A minibinder for a thioredoxin domain-containing protein

The surface we are looking at belongs to a thioredoxin domain-containing protein. It stretches from a strand, across a helix, to a pair of loops, and mixes exposed aromatic and aliphatic side chains with polar and charged ones. Over it lies a 63-residue binder made of two helices. Nothing here has been tested at the bench: structures and outcomes alike are predictions from a model.

Here is the target, which may be one domain of the full protein: MNDMVEEGELAPDFEALDTGLKSKKLSDYKGNVTVLAFFPGAFTSVCTKEMCTFRDSMANFNKFNAKVVGISVDSPFSLKEFATKNKLQFDLLSDGNREISGKYGALYKSFLNINGLTASKRSVFVLDKTGKIVYKWVSEDAGKEPDYKKIEEVISKYN

And here is the starting binder: GNLSEEERREILEEARELYEQLEALMQRMEEAHRKNASQEEKQALAAQFRKYQDMEEALAALL

A model of the two together, with the target as the first chain:
């Protein structure tokens, strides 16, 4: 069974709680170019830098009516505190049961080389307005940041 | 739902305290990783981290 997803295919659907404990579905974002950004956890320095970089890029993303959705295995409470502390205004969704990360082929089984500590691989999937994956990046190295300029280029192309 | 304003506030304050513990534990796990600490030390930190995550989930079920 292959849990990975590919460019050119519709992104697998999901449902998850946001930081307000409200359920969100992937289909709630159709009609907009959507950036799904999986990250290992709310508390790591690289994740803070990544999410703050997306935050600082929001003016550019808003020009294209693009949505950013961050996804990690943290609880909605931890994600809420993380968003508040870093002034994040885009959606953060809790993958507490690891099902979304699994579907997207983006699950570490031994994060930080700790057996049994699961977390989302740092990944970016850009979806066009119909929900089709038009850009995929999945990193095996939790310390490697995405190519933010490339992501902006893809968003501009599919606007 | 059926929670008083004070009960909801107490739950949210407890969740904030758990966040601080989780943040500190993750920093310790990252440091242990950088220093190539033993699996035993890493597992002890991860077990404590999972315990606090479970407490957060229990708090969420109350809301």
């Amino acid at each position: 069974m292959n849990d990975m997803v590919e460019e050119g295919e519709l992104a697998p659907d999901f449902e998850a709680l946001d930081t307000g404990l409200k359920s969100k579905k992937l289909s709630d974002y159709k009609g907009n170019v959507t950036v799904l950004a999986f990250f290992p956890g709310a508390f790591t320095s690289v994740c803070t830098k990544e999410m703050c970089t997306f935050r600082d890029s929001m003016a550019n993303f808003n020009k294209f009516n693009a949505k950013v959705v961050g996804i990690s295995v943290d609880s909605p409470f931890s994600l809420k505190e993380f968003a508040t502390k870093n002034k994040l205004q885009f959606d953060l969704l809790s993958d507490g049961n690891r099902e979304i990360s699994g579907k997207y082929g983006a699950l570490y089984k031994s994060f930080l080389n700790i057996n049994g500590l699961t977390a989302s691989k740092r990944s970016v999937f850009v979806l066009d307005k119909t929900g089709k994956i038009v850009y995929k990046w999945v990193s095996e190295d939790a310390g490697k940041e995405p190519d933010y300029k490339k992501i902006e280029e893809v968003i501009s192309k599919y606007n | 739902g059926n929670l008083s304003e004070e009960e909801r506030r107490e739950i949210l304050e407890e969740a904030r305290e758990l966040y601080e513990q989780l943040e500190a534990l993750m920093q310790r796990m990252e440091e242990a990783h950088r220093k190539n600490a033993s699996q035993e030390e890493k597992q002890a930190l991860a077990a404590q981290f999972r315990k606090y995550q479970d407490m957060e989930e229990a708090l969420a079920a109350l809301l």

At one end of the interface, the binder's Ala15, Leu59, Ala60 and Leu63 surround the target's Phe77. In the middle, binder residues including Glu23, Met26 and Phe49 cover the target's Phe43. At the other end, the binder's Met29, His33 and their neighbours meet the target loop from Phe111 to Leu117. A script picks the replacements, always in the binder, and each variant is built on and compared with the best design so far, the incumbent.

We begin with E20Y and L63F. Carrying these, the design is predicted to be a stronger binder than the starting one. Position 20, on the first helix, has no lasting contact before or after. At the binder's tail, Phe63 meets the same target residues as the leucine, Leu21 and Phe77, and its broader ring may cover them better, though we cannot separate the two replacements. Both are carried forward.

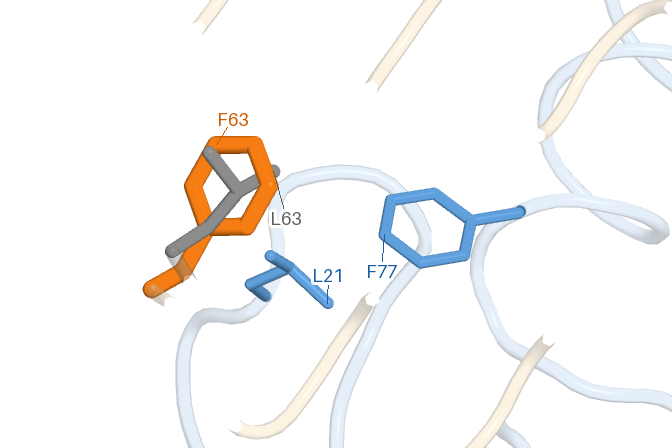
L63F beside the target's Leu21 and Phe77, with the old side chain gray, the new one orange and target residues blue, as in all the close-ups. Only one of the repeated predictions is pictured each time, with dashes for its possible hydrogen bonds; the text follows the consensus of the predictions, so the two can differ.

With E23R, E30M and F49L in place, the target is predicted to be engaged worse than by the incumbent. The binder's Glu23 forms a salt bridge with the target's Lys85, whereas arginine brings a like charge near it. On the second helix, Leu49 loses the phenylalanine's contact with the target's Phe43, while Met30 keeps the glutamate's partners. Repulsion and thinner packing could both contribute.

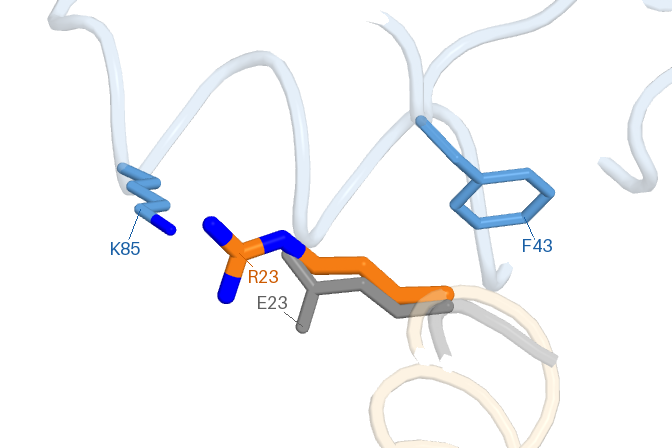
E23R with the target's Phe43 and Lys85.

Predicted binding after Y19H, K35R and E56Q is better than the incumbent's. His19 gives up the tyrosine's contact with the target's Lys85 but adds a hydrogen bond to Ser78. Gln56 keeps the glutamate's hydrogen bonds to the target's Ser75 and Ser78 and also touches Phe77. Neutral polar groups may suit serines set among aromatic rings. Position 35 stays clear of the target. All three join the incumbent.

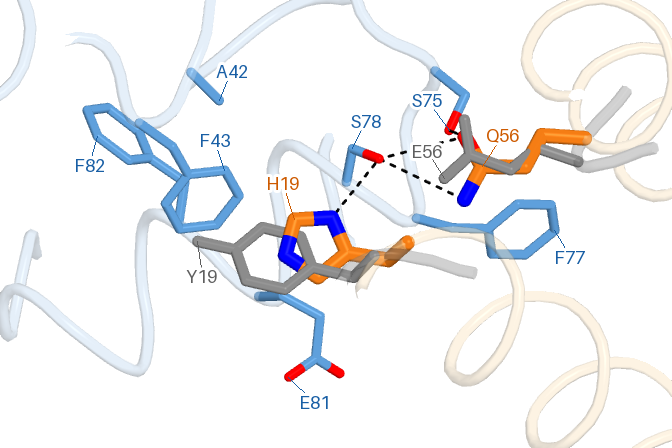
Y19H and E56Q among target residues including Phe43, Ser75, Phe77, Ser78 and Glu81.

The modelled interface after L12H, E23I and A60L is plausibly more stable. Near the end of the second helix, Ala60 reaches only the target's Phe77, but leucine extends to Leu17, Leu21 and Pro76 too, apparently filling a hydrophobic patch. Ile23 stays against the target's Phe43 and gives up the salt bridge, which is evidently dispensable in this combination. His12 touches Phe77 as the leucine does. We keep all three, without knowing each one's share.

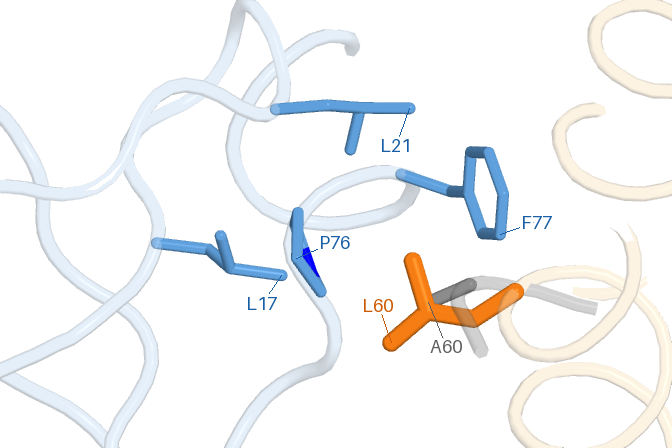
A60L with the target's Leu17, Leu21, Pro76 and Phe77.

Carrying H12Y and L22M, the variant is expected to bind no differently from the incumbent. Tyr12 adds the target's Lys80 to its contact with Phe77, while Met22 loses the leucine's faint touch on Ser78. These look like peripheral changes, and the incumbent stays.

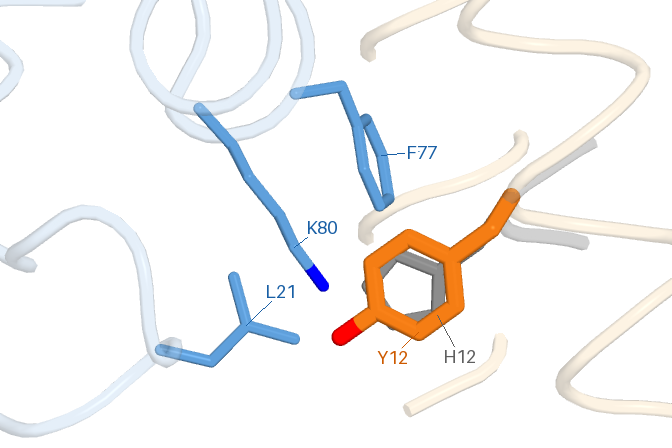
H12Y near the target's Leu21, Phe77 and Lys80.

With I11N and A15S, the model has the target engaged less well than by the incumbent. Both positions lie on the first helix, facing the target's Phe77. Asn11 loses the isoleucine's contact with the ring, and Ser15 remains against it, but with a hydroxyl where there was only a methyl group. Added polarity beside this nonpolar ring is a likely cost.

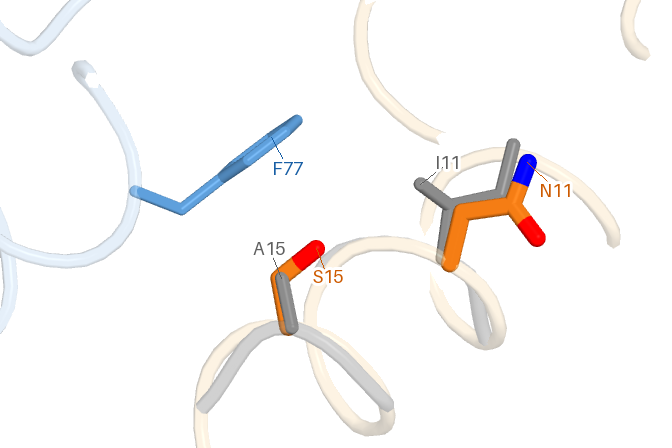
A15S and I11N beside the target's Phe77.

After I11K, E30M and F49Y, computed binding is on par with the incumbent's, so none is adopted. Met30 adds the target's Thr44 to its contact with Leu112, and Tyr49 keeps Leu117 but loses Phe43. Gains and losses may cancel. Notice that Lys11 also lets go of the target's Phe77, which hints that position 15 matters more in the previous variant.

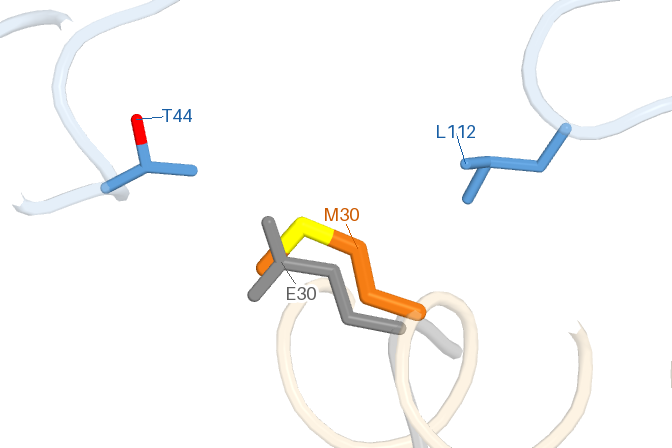
E30M with the target's Thr44 and Leu112.

The interface after A15N and L22V is predicted to be far less stable. Asn15 still touches the target's Phe77, and Val22 loses only a glancing contact with Ser78, so the contacts alone do not explain so large a drop. Perhaps a bigger, polar side chain fits poorly where alanine sits against the ring. Both new residues are also poorer helix formers than those they replace.

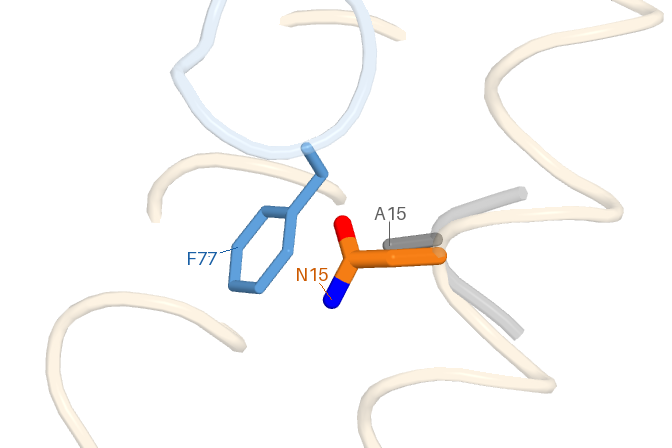
A15N against the target's Phe77.

Carrying M26R, E30A and Q56V, the design is expected to be a weaker binder than the incumbent. In the first helix, Met26 lies against the target's Phe43 and Phe111. Arginine leaves both, instead forming a salt bridge with Asp74 and a hydrogen bond to the backbone of Ala42. Ala30 hardly reaches the target's Leu112, and Val56 touches Phe77 but cannot hydrogen-bond to the serines. The new polar contacts seem not to repay these losses.

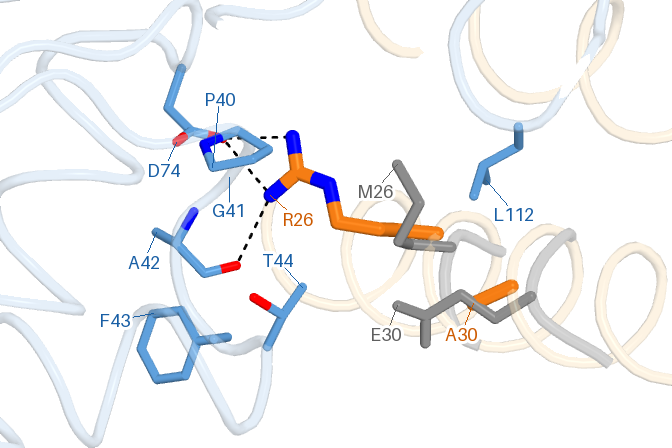
M26R and E30A among target residues including Ala42, Phe43, Thr44, Asp74 and Leu112.

With Y20F, K42M and L59I in place, predicted engagement of the target is much worse. In the incumbent, Tyr20 now hydrogen-bonds to the target's Glu81, which phenylalanine cannot do. Met42 and Ile59 keep their predecessors' partners, the target's Ile114 and Phe77 respectively. Nearby, the binder's Met29 and Glu30 lose contact with Ile114 and Leu112, although Ala46 gains Ile114. The fit to that loop may have shifted, but no single cause stands out.

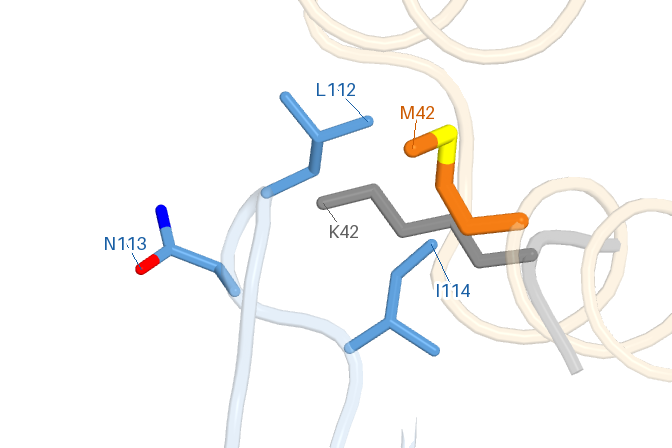
K42M beside the target's Leu112, Asn113 and Ile114.

Binding after H12Y, A15Y and M26F is expected to be far worse than the incumbent's. Yet contacts grow: Tyr15 reaches the target's Ser75 as well as Phe77, and Phe26 adds Thr44 and Leu112 to the methionine's partners. Since Tyr12 is tolerated in an earlier variant, suspicion falls on the other two, whose rings may be too bulky for spaces that suit alanine and methionine.

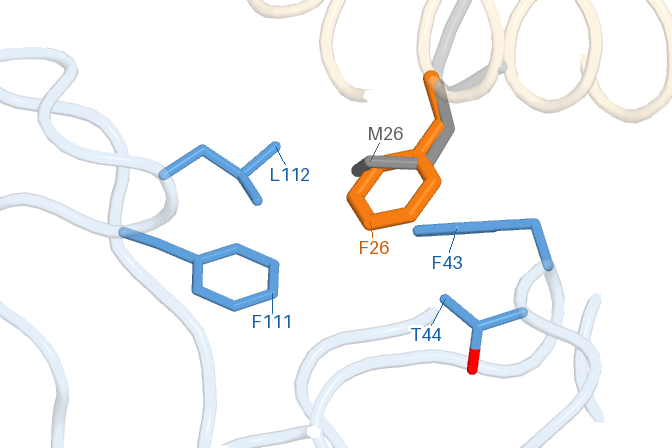
M26F with the target's Phe43, Thr44, Phe111 and Leu112.

After Q43F and R50Q, both on the second helix, the modelled interface is plausibly as stable as before. Phe43 of the binder merely grazes the target's Asn115, giving up the glutamine's hydrogen bond to its backbone, and position 50 has no persistent contact either way. That bond seems to count for little. The incumbent stands.

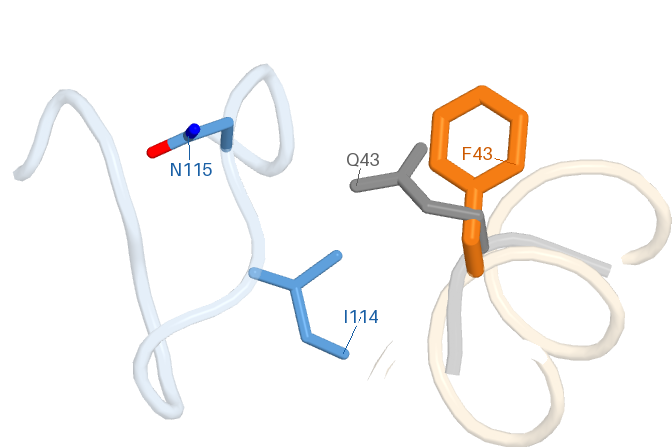
Q43F near the target's Ile114 and Asn115.

Carrying K42R, A46I and F49Y, the variant is predicted to bind more weakly than the incumbent. Arg42 adds a hydrogen bond to the backbone of the target's Leu112. Where Ala46 only brushes the target's Ile114, isoleucine presses against Ile114, Gly116 and Leu117. Tyr49 again loses Phe43, though it does so in a neutral variant too. One possibility is that the branched Ile46 crowds the loop.

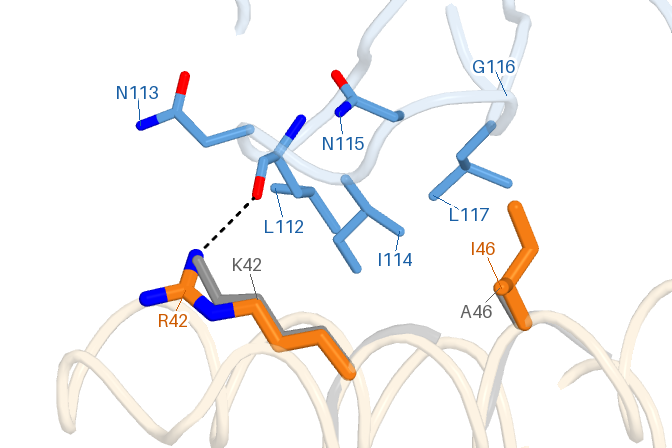
K42R and A46I along the target loop from Leu112 to Leu117.

With Y20N and K42R, the target is predicted to be engaged about as well as by the incumbent, which we retain. Arg42 lies against the target's Ile114 as lysine does, so a long cationic side chain appears acceptable here. Asn20 has no hydrogen bond to the target's Glu81, and the binder's Glu30 again leaves Leu112. Neither loss, then, readily explains the steep drop in the variant containing Y20F.

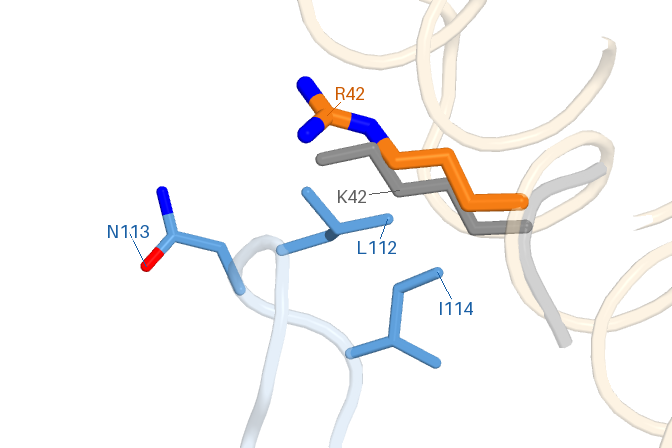
K42R beside the target's Leu112, Asn113 and Ile114.

Predicted binding after Q43L, L59P and F63Y matches the incumbent's, and nothing is carried forward. Leu43 drops the hydrogen bond to the target's Asn115. Pro59 and Tyr63 both lose the target's Phe77, though Tyr63 keeps Leu21 and the binder's Gln56 picks up Phe77. We might expect a penalty, especially for proline in a helix. Its place near the chain's end may soften that, but the contacts do not account for the tie.

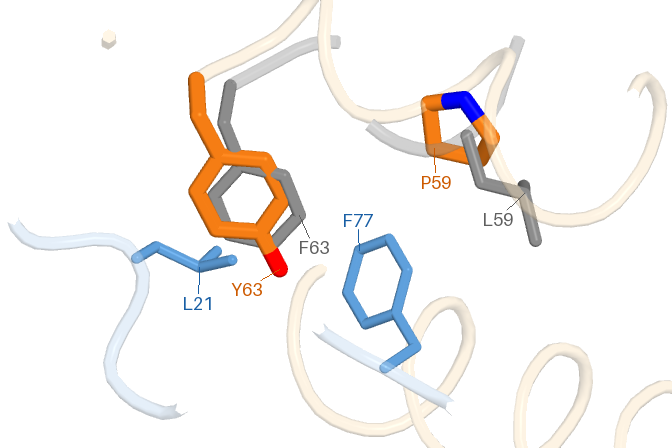
F63Y and L59P with the target's Leu21 and Phe77.

The computed interface after K42L, R50K and L60N is much less stable. Leu60 nestles among the target's Leu17, Leu21, Pro76 and Phe77, and the polar asparagine scarcely reaches them, an appealing explanation. But Leu42, while still touching the target's Ile114, removes a positive charge, as Met42 does in another poor variant. Lys50 stays clear of the target, and a new hydrogen bond from the binder's Gln53 to the target's Arg98 does not rescue the design.

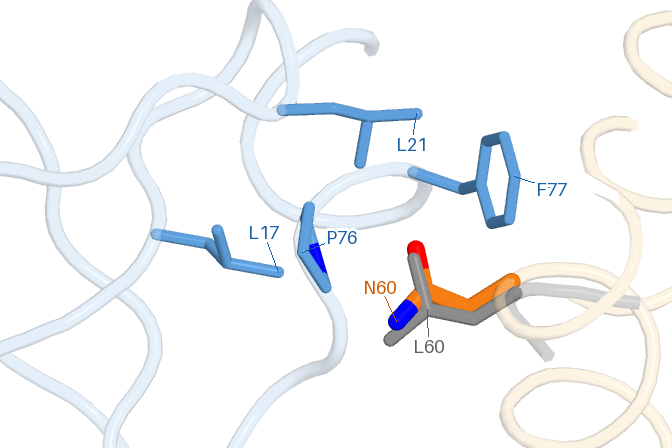
L60N with the target's Leu17, Leu21, Pro76 and Phe77.

Carrying R50Y and L59I, the design is predicted to be a weaker binder than the incumbent. Unlike the arginine, Tyr50 reaches the target, lying against Leu117 and hydrogen-bonding to the backbone of Gly116 and Thr118. Ile59 still touches Phe77, so these contacts leave the decline unexplained. Both variants with Ile59 fare badly while proline is tolerated, which could point to an awkward fit of the branched side chain, though it is never tested alone.

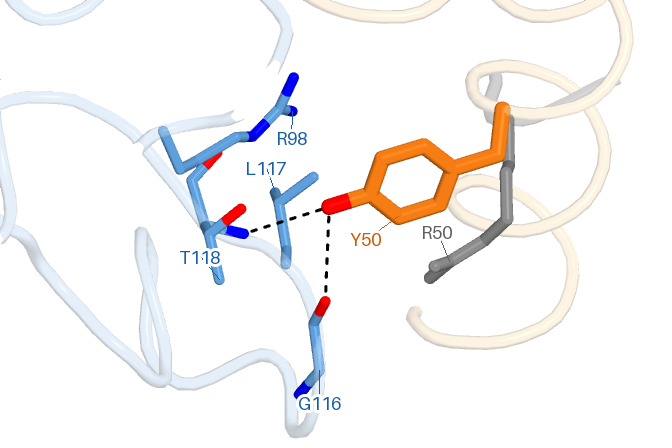
R50Y near the target's Arg98, Gly116, Leu117 and Thr118.

So the best design overall is the one completed by the fourth variant, carrying L12H, Y19H, E20Y, E23I, K35R, E56Q, A60L and L63F. It is predicted to bind far better than the start, with a confidently modelled interface.

Its sequence is: GNLSEEERREIHEEARELHYQLIALMQRMEEAHRRNASQEEKQALAAQFRKYQDMQEALLALF

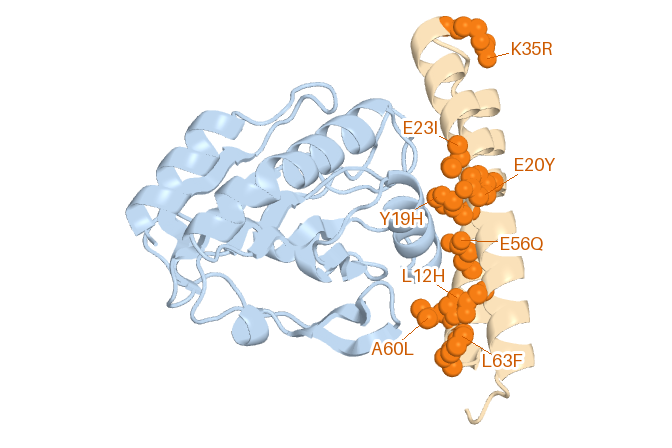
The final complex, with the target pale blue, the binder pale orange and side chains that differ from the start as orange spheres.

What does this target want from a binder? Remembering that replacements always come in groups, we can say the predictions favor a largely nonpolar collar around the target's Phe77: a small alanine at binder position 15, a leucine at 60 that also reaches Leu17, Leu21 and Pro76, and, less decisively, leucine at 59 and an aromatic ring at 63. For the target's Ser75 and Ser78, they favor neutral hydrogen-bonding side chains, His19 and Gln56. Over the target's Phe43 they favor the hydrophobic Ile23, Met26 and Phe49. Along the target loop around Ile114, the best design keeps Met29 and His33, and the pattern supports lysine or arginine at 42 and a small residue at 46.

Binder positions 11, 12, 20 and 43 look more forgiving. The predictions discourage polarity or bulk at 15, a polar residue at 60, arginine or a large ring at 26, isoleucine at 59, and positive charge facing the target's Lys85. Above all, they favor side chains that fit the space available, since several variants gain contacts and are still predicted to bind worse.